# Mutating an antibody Fv against a ubiquitin-like domain-containing protein

The target is a ubiquitin-like domain-containing protein from Agaricomycetidae.

Target sequence: MSQDEEDVKPKLNLTINYEGQTITVKVRANTSFTKIFQAAEKKFGKEPGTFKFRAEDQRLRPEQTPAEVGLEDGDQIDAYLEQLGGAL

Starting Fv, with heavy (HC) and light (LC) chains each numbered sequentially: VH: QVQLVQSGAEVKKPGASVKVSCKASGYISELYNVNWMRQAPGQGLEWMGWIYQKGNATKYADKFQGRVTFTLDTSISTAYMELSRLRSDDTAVYYCARLLIVKRALAYWGQGTLVTVSS VL: DVVMTQSPLSLPVTLGQPASISCRSSQSLVNDYGSSILHWYLQKPGQSPQLLIYKASKRASGVPDRFSGSGSGTDFTLKISRVEAEDVGVYYCMQSLQLPYTFGQGTKLEIK

The two are predicted to dock like this:
């Protein structure tokens, strides 16, 4: 009988906040933000690519991972819409 | 939790080189942003530079430019610092530490590696 | 380079009493988002430094709530509400807003 890996690294619980509404996603620390952002947009009823995401004062990019940027269990990601008419 | 384990103490003569390893293990074993510091006996902490896994980008403090090289071997989750042309005032404890980008802080430190340079 | 200046450099404290350590930077440590990129570390005897406070006031995981940080811009304070024997060591402030990253000189906390 093969020994499957039972020491799969724990998932992080990350809170995603949009205008005071929150959801929790359970992800491995090496999951790309592409997947996390897509999950958040789906759960909040937004089209893909609609949100921008930040943790504290760090803009999060899709190709990064929670581990790369140093997010830990229970940390919060803020989702927001890019404002039309603001300077870019 | 993340653990950074450094190689053992070294005794070197002036003019030699030393290579200190820093291996990440535990909960998250990947290296992303590794900073190197040193602390001479009885002195404070001095930043030497960093290496970032993506793009193999490096930054060296001006004082060490030309004498220090940072490398990564991601297959074994290990960062290396090599300091060449050693002199007696390079005697110090050398630390690796992982910077958490979101916090901008050095959150996880290795145990330190004493390098003694004496003739 | 950003110069970080701590005071006092030596801090004898009676067990159970409060302690306060000051750190001043030669330049503002406020980033474009209003956060002060100033951190506090404790190096206990014979150990590597450990993170206590990041971004001036935020407590790192596992750090007791008797430790607090305050300040913004160029003037920062670390406070210990009731000093315990395990708090002995050298405290460093550190900035990571600008390269090179720089540390204060350290404050040695001792029990008198």
């Amino acid at each position: 009988m093969s020994q499957d890996e039972e020491d799969v690294k724990p998932k992080l619980n990350l809170t995603i906040n949009y205008e005071g509404q929150t959801i929790t996603v359970k992800v491995r620390a090496n999951t790309s933000f592409t997947k996390i952002f897509q999950a958040a947009e789906k759960k909040f009823g937004k089209e893909p690519g609609t949100f921008k995401f930040r943790a504290e004062d760090q803009r999060l990019r899709p190709e990064q991972t929670p581990a790369e940027v140093g997010l830990e269990d229970g940390d919060q990601i803020d989702a927001y819409l890019e404002q039309l008419g603001g300077a870019l | 939790q993340v653990q950074l384990v450094q190689s053992g103490a070294e005794v070197k003569k002036p003019g030699a080189s030393v290579k200190v390893s820093c291996k990440a293990s535990g909960y998250i074993s990947e290296l992303y942003n590794v900073n190197w510091m040193r602390q001479a006996p009885g002195q404070g902490l001095e930043w030497m530079g960093w290496i970032y896994q993506k793009g193999n980008a490096t930054k060296y403090a001006d004082k060490f430019q030309g004498r220090v090289t940072f490398t990564l071997d991601t297959s074994i989750s290990t960062a290396y610092m090599e300091l060449s042309r050693l002199r007696s005032d390079d005697t110090a404890v050398y630390y690796c530490a992982r910077l958490l980008i979101v916090k901008r802080a050095l959150a996880y430190w290795g145990q330190g590696t004493l390098v003694t340079v004496s003739s | 380079d950003v110069v970080m200046t701590q005071s006092p450099l030596s801090l004898p404290v009676t067990l159970g009493q409060p302690a306060s350590i000051s750190c001043r930077s030669s330049q503002s440590l406020v980033n474009d988002y209003g956060s002060s990129i100033l951190h506090w570390y404790l190096q206990k005897p014979g150990q590597s430094p450990q993170l206590l406070i990041y971004k001036a006031s935020k407590r790192a995981s596992g750090v007791p709530d008797r430790f607090s940080g305050s300040g913004s811009g160029t003037d920062f304070t670390l406070k210990i509400s009731r000093v315990e024997a395990e708090d002995v060591g050298v405290y460093y402030c550190m900035q990571s807003l600008q390269l090179p990253y720089t540390f204060g000189q350290g404050t040695k906390l001792e029990i008198k």

All structures and binding outcomes described here are computational predictions, not measurements.

## The heavy-chain loops

Round 1 introduces HC Tyr32Glu in CDR-H1, and computed binding stays about the same. The tyrosine rests against target Ala67 and Glu68, whereas the glutamate touches only Glu68 and brings two negative charges together. Nearby contacts, including the hydrogen bond from HC Tyr52 to target Glu68, also disappear at no evident cost. The starting design remains the parent sequence, the best so far and the basis for the next round.

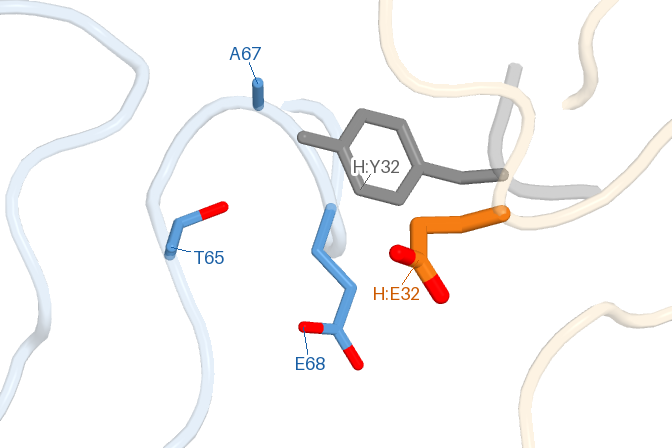
HC Tyr32Glu beside target Thr65, Ala67 and Glu68, with the old side chain gray, the new one orange and target residues blue. These views use one predicted model apiece and draw its polar contacts as dashes; the text counts only contacts that most of the models share.

With HC Lys103Val in round 2, computed binding goes down. This CDR-H3 lysine forms a salt bridge with target Glu72, which a short, uncharged valine cannot replace. Loss of that charge pair is a plausible cause, although the variant cannot be placed reliably on the target. The lysine stays.

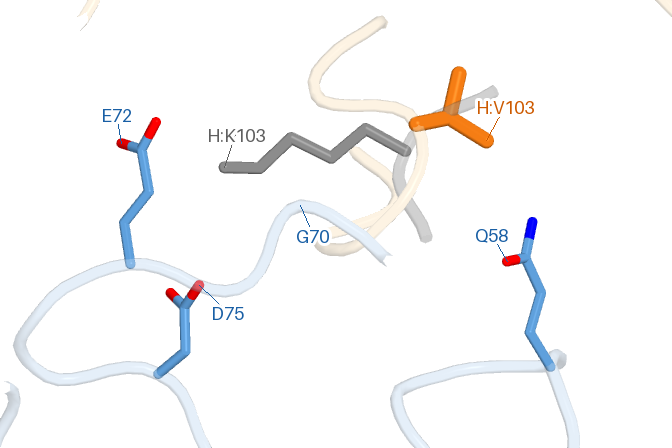
HC Lys103Val with target Gln58, Gly70, Glu72 and Asp75.

Round 3 tests HC Gly26Trp in CDR-H1 and leaves computed binding essentially unchanged. The glycine makes a backbone hydrogen bond to target Lys9; the tryptophan instead lies against target Glu5 and Val8, while HC Ile28 loses contact with target Ala67. Gains and losses may cancel, and the mutation is not kept.

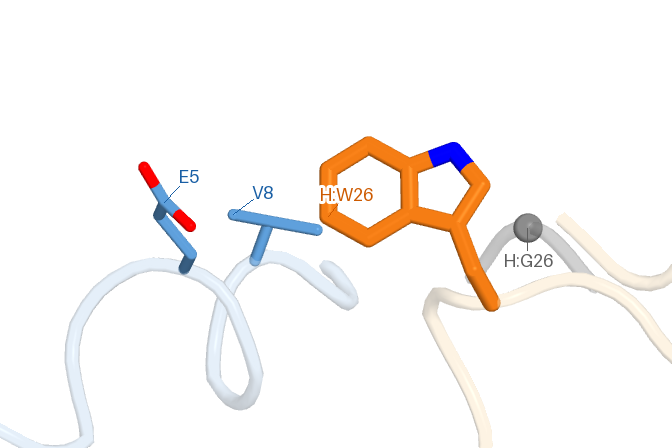
HC Gly26Trp near target Glu5 and Val8, with the old binder superimposed on the new pose.

## The light-chain loops and the interface rim

In round 4, LC Tyr33Phe in CDR-L1 sends computed binding up. Both rings sit against target Asp57, so the hydroxyl appears dispensable. Two hydrogen bonds are lost elsewhere, from HC Gly26 to target Lys9 and from HC Tyr52 to target Glu68, and the contacts do not explain the gain. This variant becomes the parent sequence.

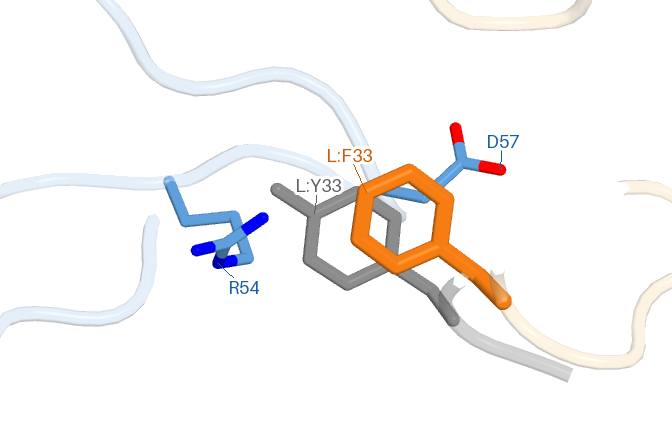
LC Tyr33Phe beside target Arg54 and Asp57.

Round 5 places LC Leu99Glu in CDR-L3, with no appreciable change in computed binding. Neither side chain contacts the target consistently. HC Ile28 gains a contact with target Ala29 and HC Tyr52 recovers its hydrogen bond to target Glu68, apparently without benefit. The parent sequence is retained.

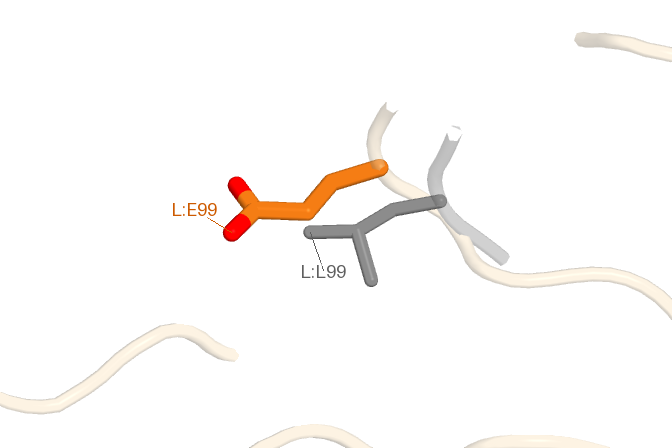
LC Leu99Glu, with no target residue close enough to draw.

Round 6 pairs HC Tyr52Val in CDR-H2 with HC Arg104Ser in CDR-H3, and computed binding goes up. Neither position has a persistent target contact in the parent sequence or the variant. Smaller side chains might let the loops settle more favorably, but the contacts offer no explanation and the two effects cannot be separated. Both mutations are carried forward.

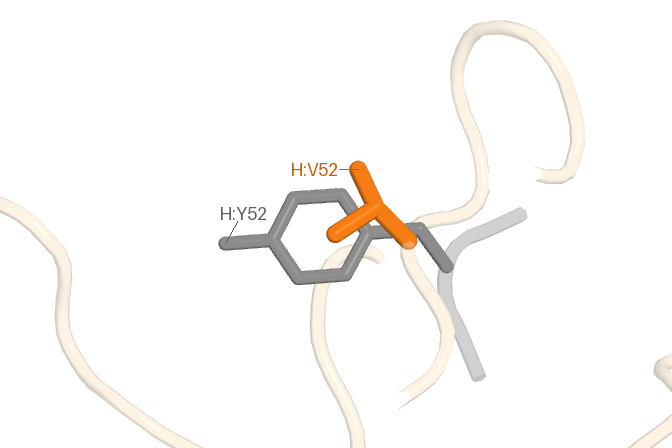
HC Tyr52Val, with no target residue in range.

After HC Ala105Val in round 7, computed binding holds level. This CDR-H3 position does not engage the target with either residue, so the extra hydrophobic bulk seems to be tolerated without contributing. The parent sequence keeps alanine.

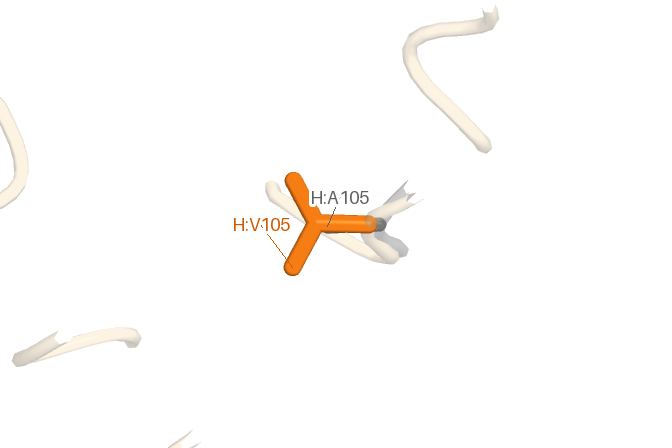
HC Ala105Val, with no target residue near enough to show.

## CDR-H1 and the surrounding loops

Round 8 combines HC Tyr27Phe in CDR-H1 with HC Lys103Thr in CDR-H3, and computed binding goes down sharply. In the parent sequence, the tyrosine lies against target Pro10, Leu12 and Ala29, and the lysine pairs with target Glu72 and Asp75. The variant's position on the target is too uncertain to assign contacts. Removing the lysine's charge is a likely contributor, given round 2, but the missing tyrosine hydroxyl may also matter. Neither mutation is kept.

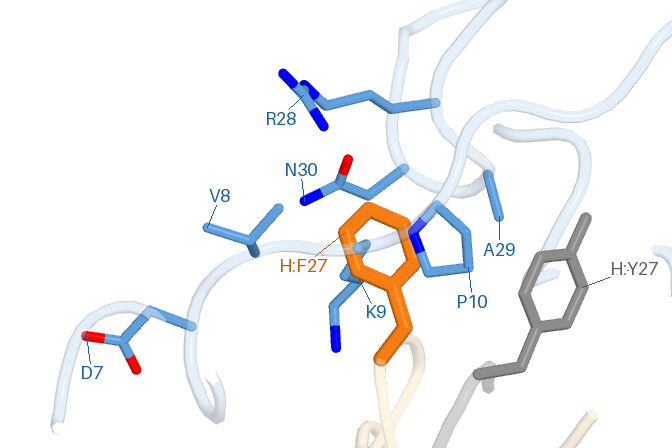
HC Tyr27Phe, with the variant superimposed on the earlier design's pose, near target residues including Lys9, Pro10 and Ala29.

HC Gln53Arg, in CDR-H2, moves computed binding up in round 9. Neither residue makes a lasting target contact, so the effect is probably indirect. HC Tyr27 gains target Ala67 and leaves target Leu12, HC Ile28 loses target Ala67, and HC Arg98 adds a hydrogen bond to the backbone of target Glu68. The added positive charge may also suit this acidic target surface at a distance. The arginine joins the parent sequence.

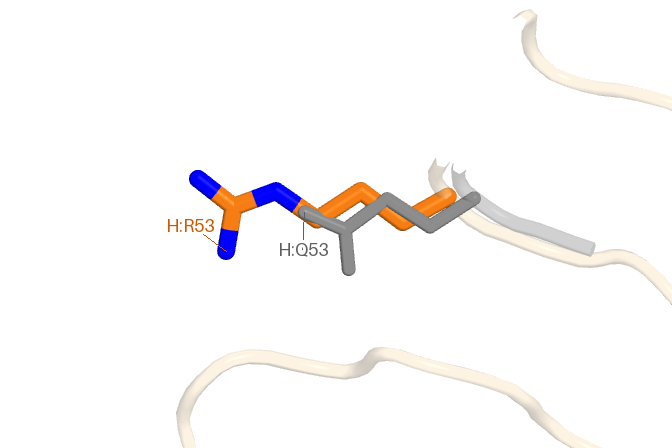
HC Gln53Arg, with no target residue close enough to appear.

Round 10 makes HC Ser29Phe in CDR-H1, and computed binding goes down steeply. The serine's hydrogen bond to target Lys9 gives way to simple contact between the ring and that lysine. A small polar group seems a better partner here than a bulky ring with no hydroxyl, and the serine is retained.

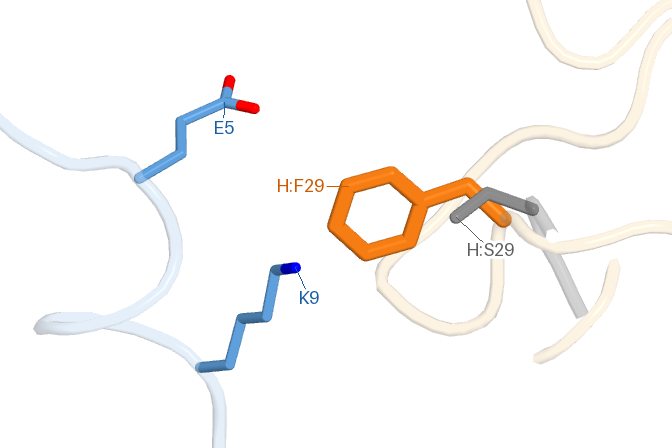
HC Ser29Phe with target Glu5 and Lys9.

When round 11 introduces HC Tyr27Ile, computed binding goes down. The tyrosine spans target Pro10, Ala29 and Ala67, whereas isoleucine reaches only Pro10. The shorter, branched side chain probably cannot cover this nonpolar patch, which draws on distant parts of the target sequence. The parent sequence stands.

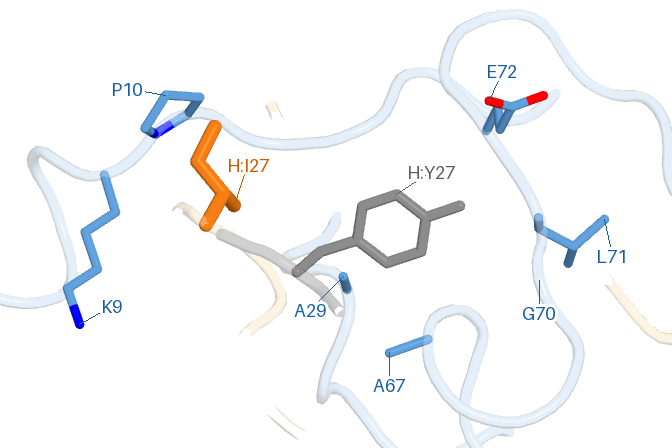
HC Tyr27Ile among target residues including Pro10, Ala29, Ala67 and Leu71.

Round 12 brings together HC Ile28Leu in CDR-H1, HC Asn56Gly in CDR-H2 and LC Leu99Glu in CDR-L3, and computed binding goes up. None of these positions touches the target consistently before or after, and the only new contact is HC Tyr108 lying against target Glu72. LC Leu99Glu was neutral alone in an earlier background, which does not establish its role here. All three enter the parent sequence, with the gain attributable only to the set.

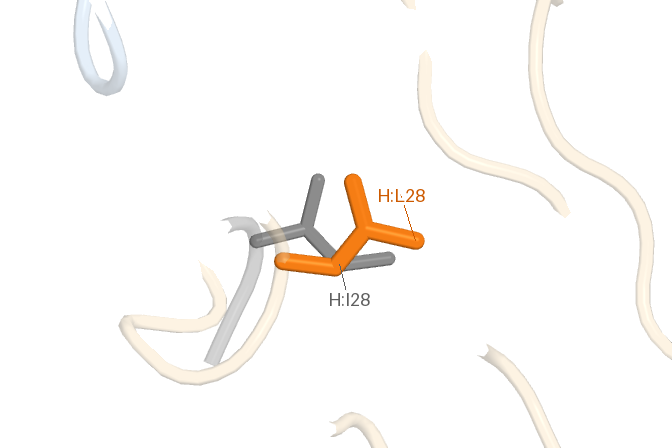
HC Ile28Leu, with no target residue within drawing distance.

## CDR-H3, the light chain and the acidic loops

In round 13, HC Leu100Lys and HC Tyr108His in CDR-H3 accompany LC Ser35Arg in CDR-L1, and computed binding goes down by a wide margin. The lysine preserves the leucine's contacts with target Gly70 and Glu72 and adds a salt bridge to Glu72. However, the histidine loses the tyrosine's hydrogen bond and packing with that glutamate, and the arginine touches target Asp57 without the serine's hydrogen bond. HC Arg98 and HC Val102 also lose contacts. The new charge pair apparently cannot offset these losses, and the set is discarded.

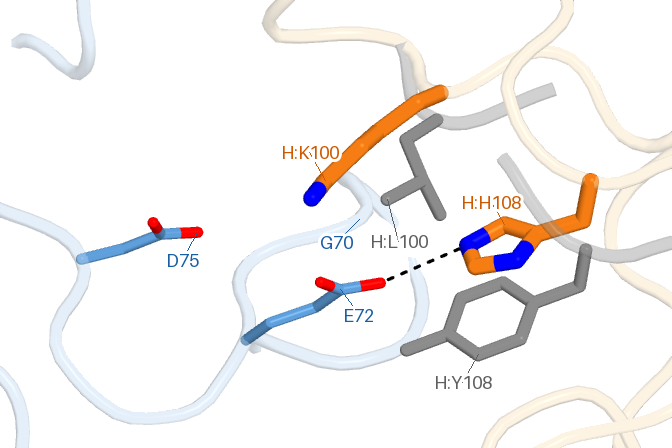
HC Leu100Lys and HC Tyr108His with target Gly70, Glu72 and Asp75.

Round 14 joins HC Val102Arg in CDR-H3 to LC Lys55Arg and LC Lys58Ala in CDR-L2; computed binding goes down sharply. HC Arg102 keeps the backbone hydrogen bond with target Val69, but trades the valine's packing against target Gln58, Val69 and Gly70 for salt bridges to Glu56 and Asp75. Beside it, HC Ile101 loses its backbone bond to target Val69, and HC Lys103 loses target Asp75. LC Arg55 still pairs with target Glu56 and Asp57, while LC Ala58 gives up the bridge to Glu56. A disturbed CDR-H3 and the missing lysine could each contribute, and none of the mutations is kept.

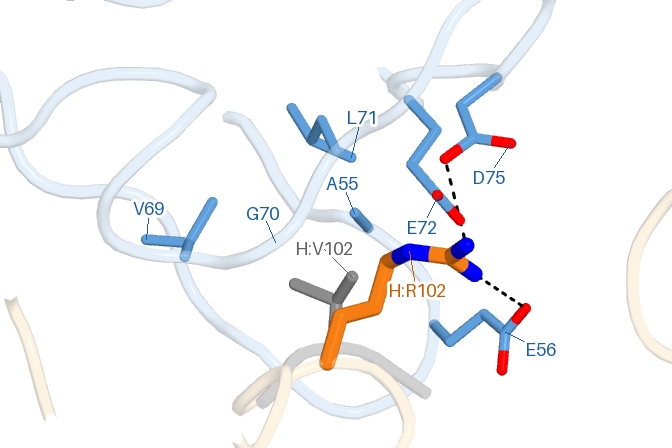
HC Val102Arg among target residues including Glu56, Val69, Gly70 and Asp75.

LC Ser35Lys and LC Lys58His, tested together in round 15, bring computed binding down. Position 35 exchanges its hydrogen bond to target Asp57 for a salt bridge to target Glu56. That glutamate meanwhile loses both its bridge to LC Lys58 and its hydrogen bond from the framework residue LC Tyr54. The original network seems to serve these two acids better than a relocated charge does, and the parent sequence is unchanged.

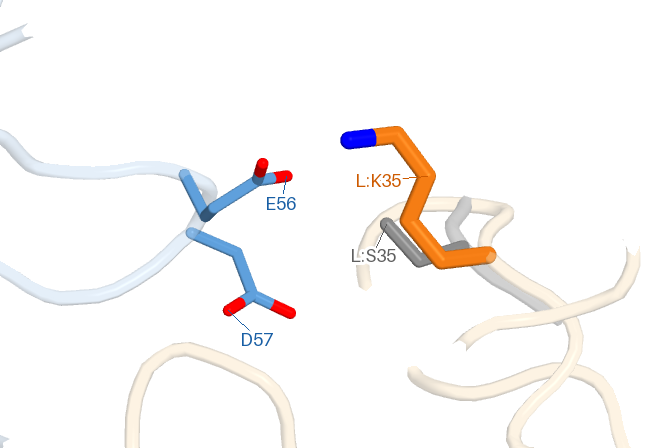
LC Ser35Lys beside target Glu56 and Asp57.

Round 16 alters adjacent CDR-H3 residues with HC Leu100Arg and HC Ile101Leu, and computed binding goes down greatly. The arginine hydrogen-bonds to the backbone of target Gly70 and pairs with target Glu72 and Asp75, but HC Lys103 loses its bridges to those same acids. HC Leu101 holds target Val69 but not Gln58, and HC Arg98 loses its bond to the target Glu68 backbone. The arginine may therefore displace existing interactions more than it adds to them, although its effect is not isolated. Both mutations are dropped.

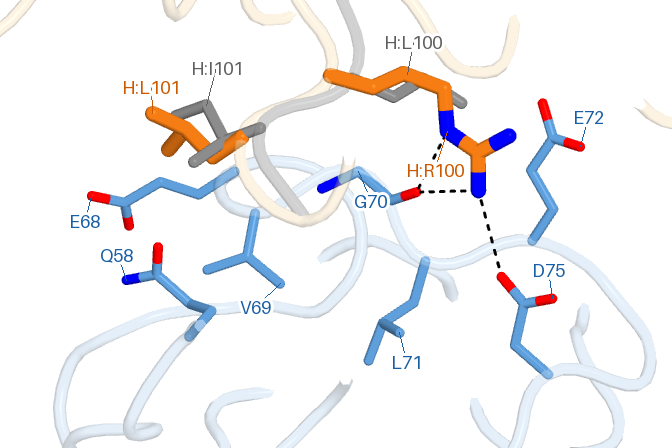
HC Leu100Arg and HC Ile101Leu with target residues including Gln58, Val69, Gly70, Glu72 and Asp75.

With LC Tyr101Leu in round 17, computed binding is about the same. This CDR-L3 position has no stable target contact in either form. HC Val102 shifts a contact from target Gly70 to Glu56 with no apparent consequence, and the tyrosine stays.

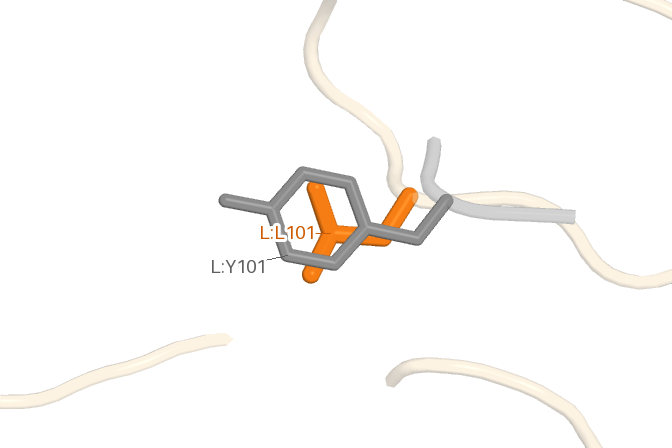
LC Tyr101Leu, with no target residue near enough to draw.

## The interface as a whole

The best design is the parent sequence established in round 12. It carries HC Ile28Leu, Tyr52Val, Gln53Arg, Asn56Gly and Arg104Ser, together with LC Tyr33Phe and Leu99Glu. Its computed binding is far above that of the starting Fv, and its interface is predicted with confidence.

Final sequence: VH: QVQLVQSGAEVKKPGASVKVSCKASGYLSELYNVNWMRQAPGQGLEWMGWIVRKGGATKYADKFQGRVTFTLDTSISTAYMELSRLRSDDTAVYYCARLLIVKSALAYWGQGTLVTVSS VL: DVVMTQSPLSLPVTLGQPASISCRSSQSLVNDFGSSILHWYLQKPGQSPQLLIYKASKRASGVPDRFSGSGSGTDFTLKISRVEAEDVGVYYCMQSLQEPYTFGQGTKLEIK

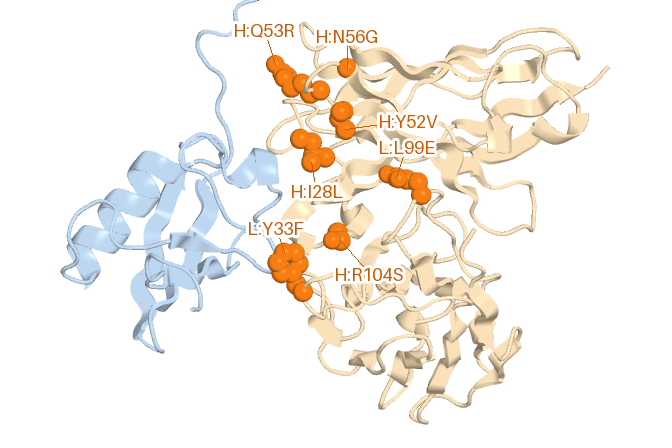
The final complex, with the target pale blue, the binder pale orange and side chains that differ from the start shown as orange spheres.

The predictions favor a CDR-H3 with aliphatic residues at HC Leu100, Ile101 and Val102, covering target Gln58, Val69 and Gly70 and making backbone hydrogen bonds to Val69. Around these, HC Lys103 supplies a positive charge for target Glu72 and Asp75, HC Tyr108 hydrogen-bonds to Glu72, and HC Arg98 engages the target backbone at Ala67 and Glu68.

In CDR-H1, they favor a broad aromatic residue at HC Tyr27, which in the final model spans target Pro10, Ala29 and Ala67 and hydrogen-bonds to the Leu71 backbone. Target Lys9 is met by the small, polar HC Ser29 and a salt bridge from HC Glu30. Target Glu56 and Asp57 are served by the hydrogen bonds of LC Asn31, Ser35 and Tyr54, the charges of LC Lys55 and Lys58, and the ring of LC Phe33.

The predictions disfavor removing the charge at HC 103, a bulky ring at HC 29 and a shorter aliphatic residue at HC 27. Despite the target's acidity, every combination that puts a new lysine or arginine at HC 100, HC 102 or LC 35 lowers computed binding, though none of these is tested alone. The favored approach is to preserve the central contacts and vary the rim, where all but one of the retained mutations lie without steadily touching the target.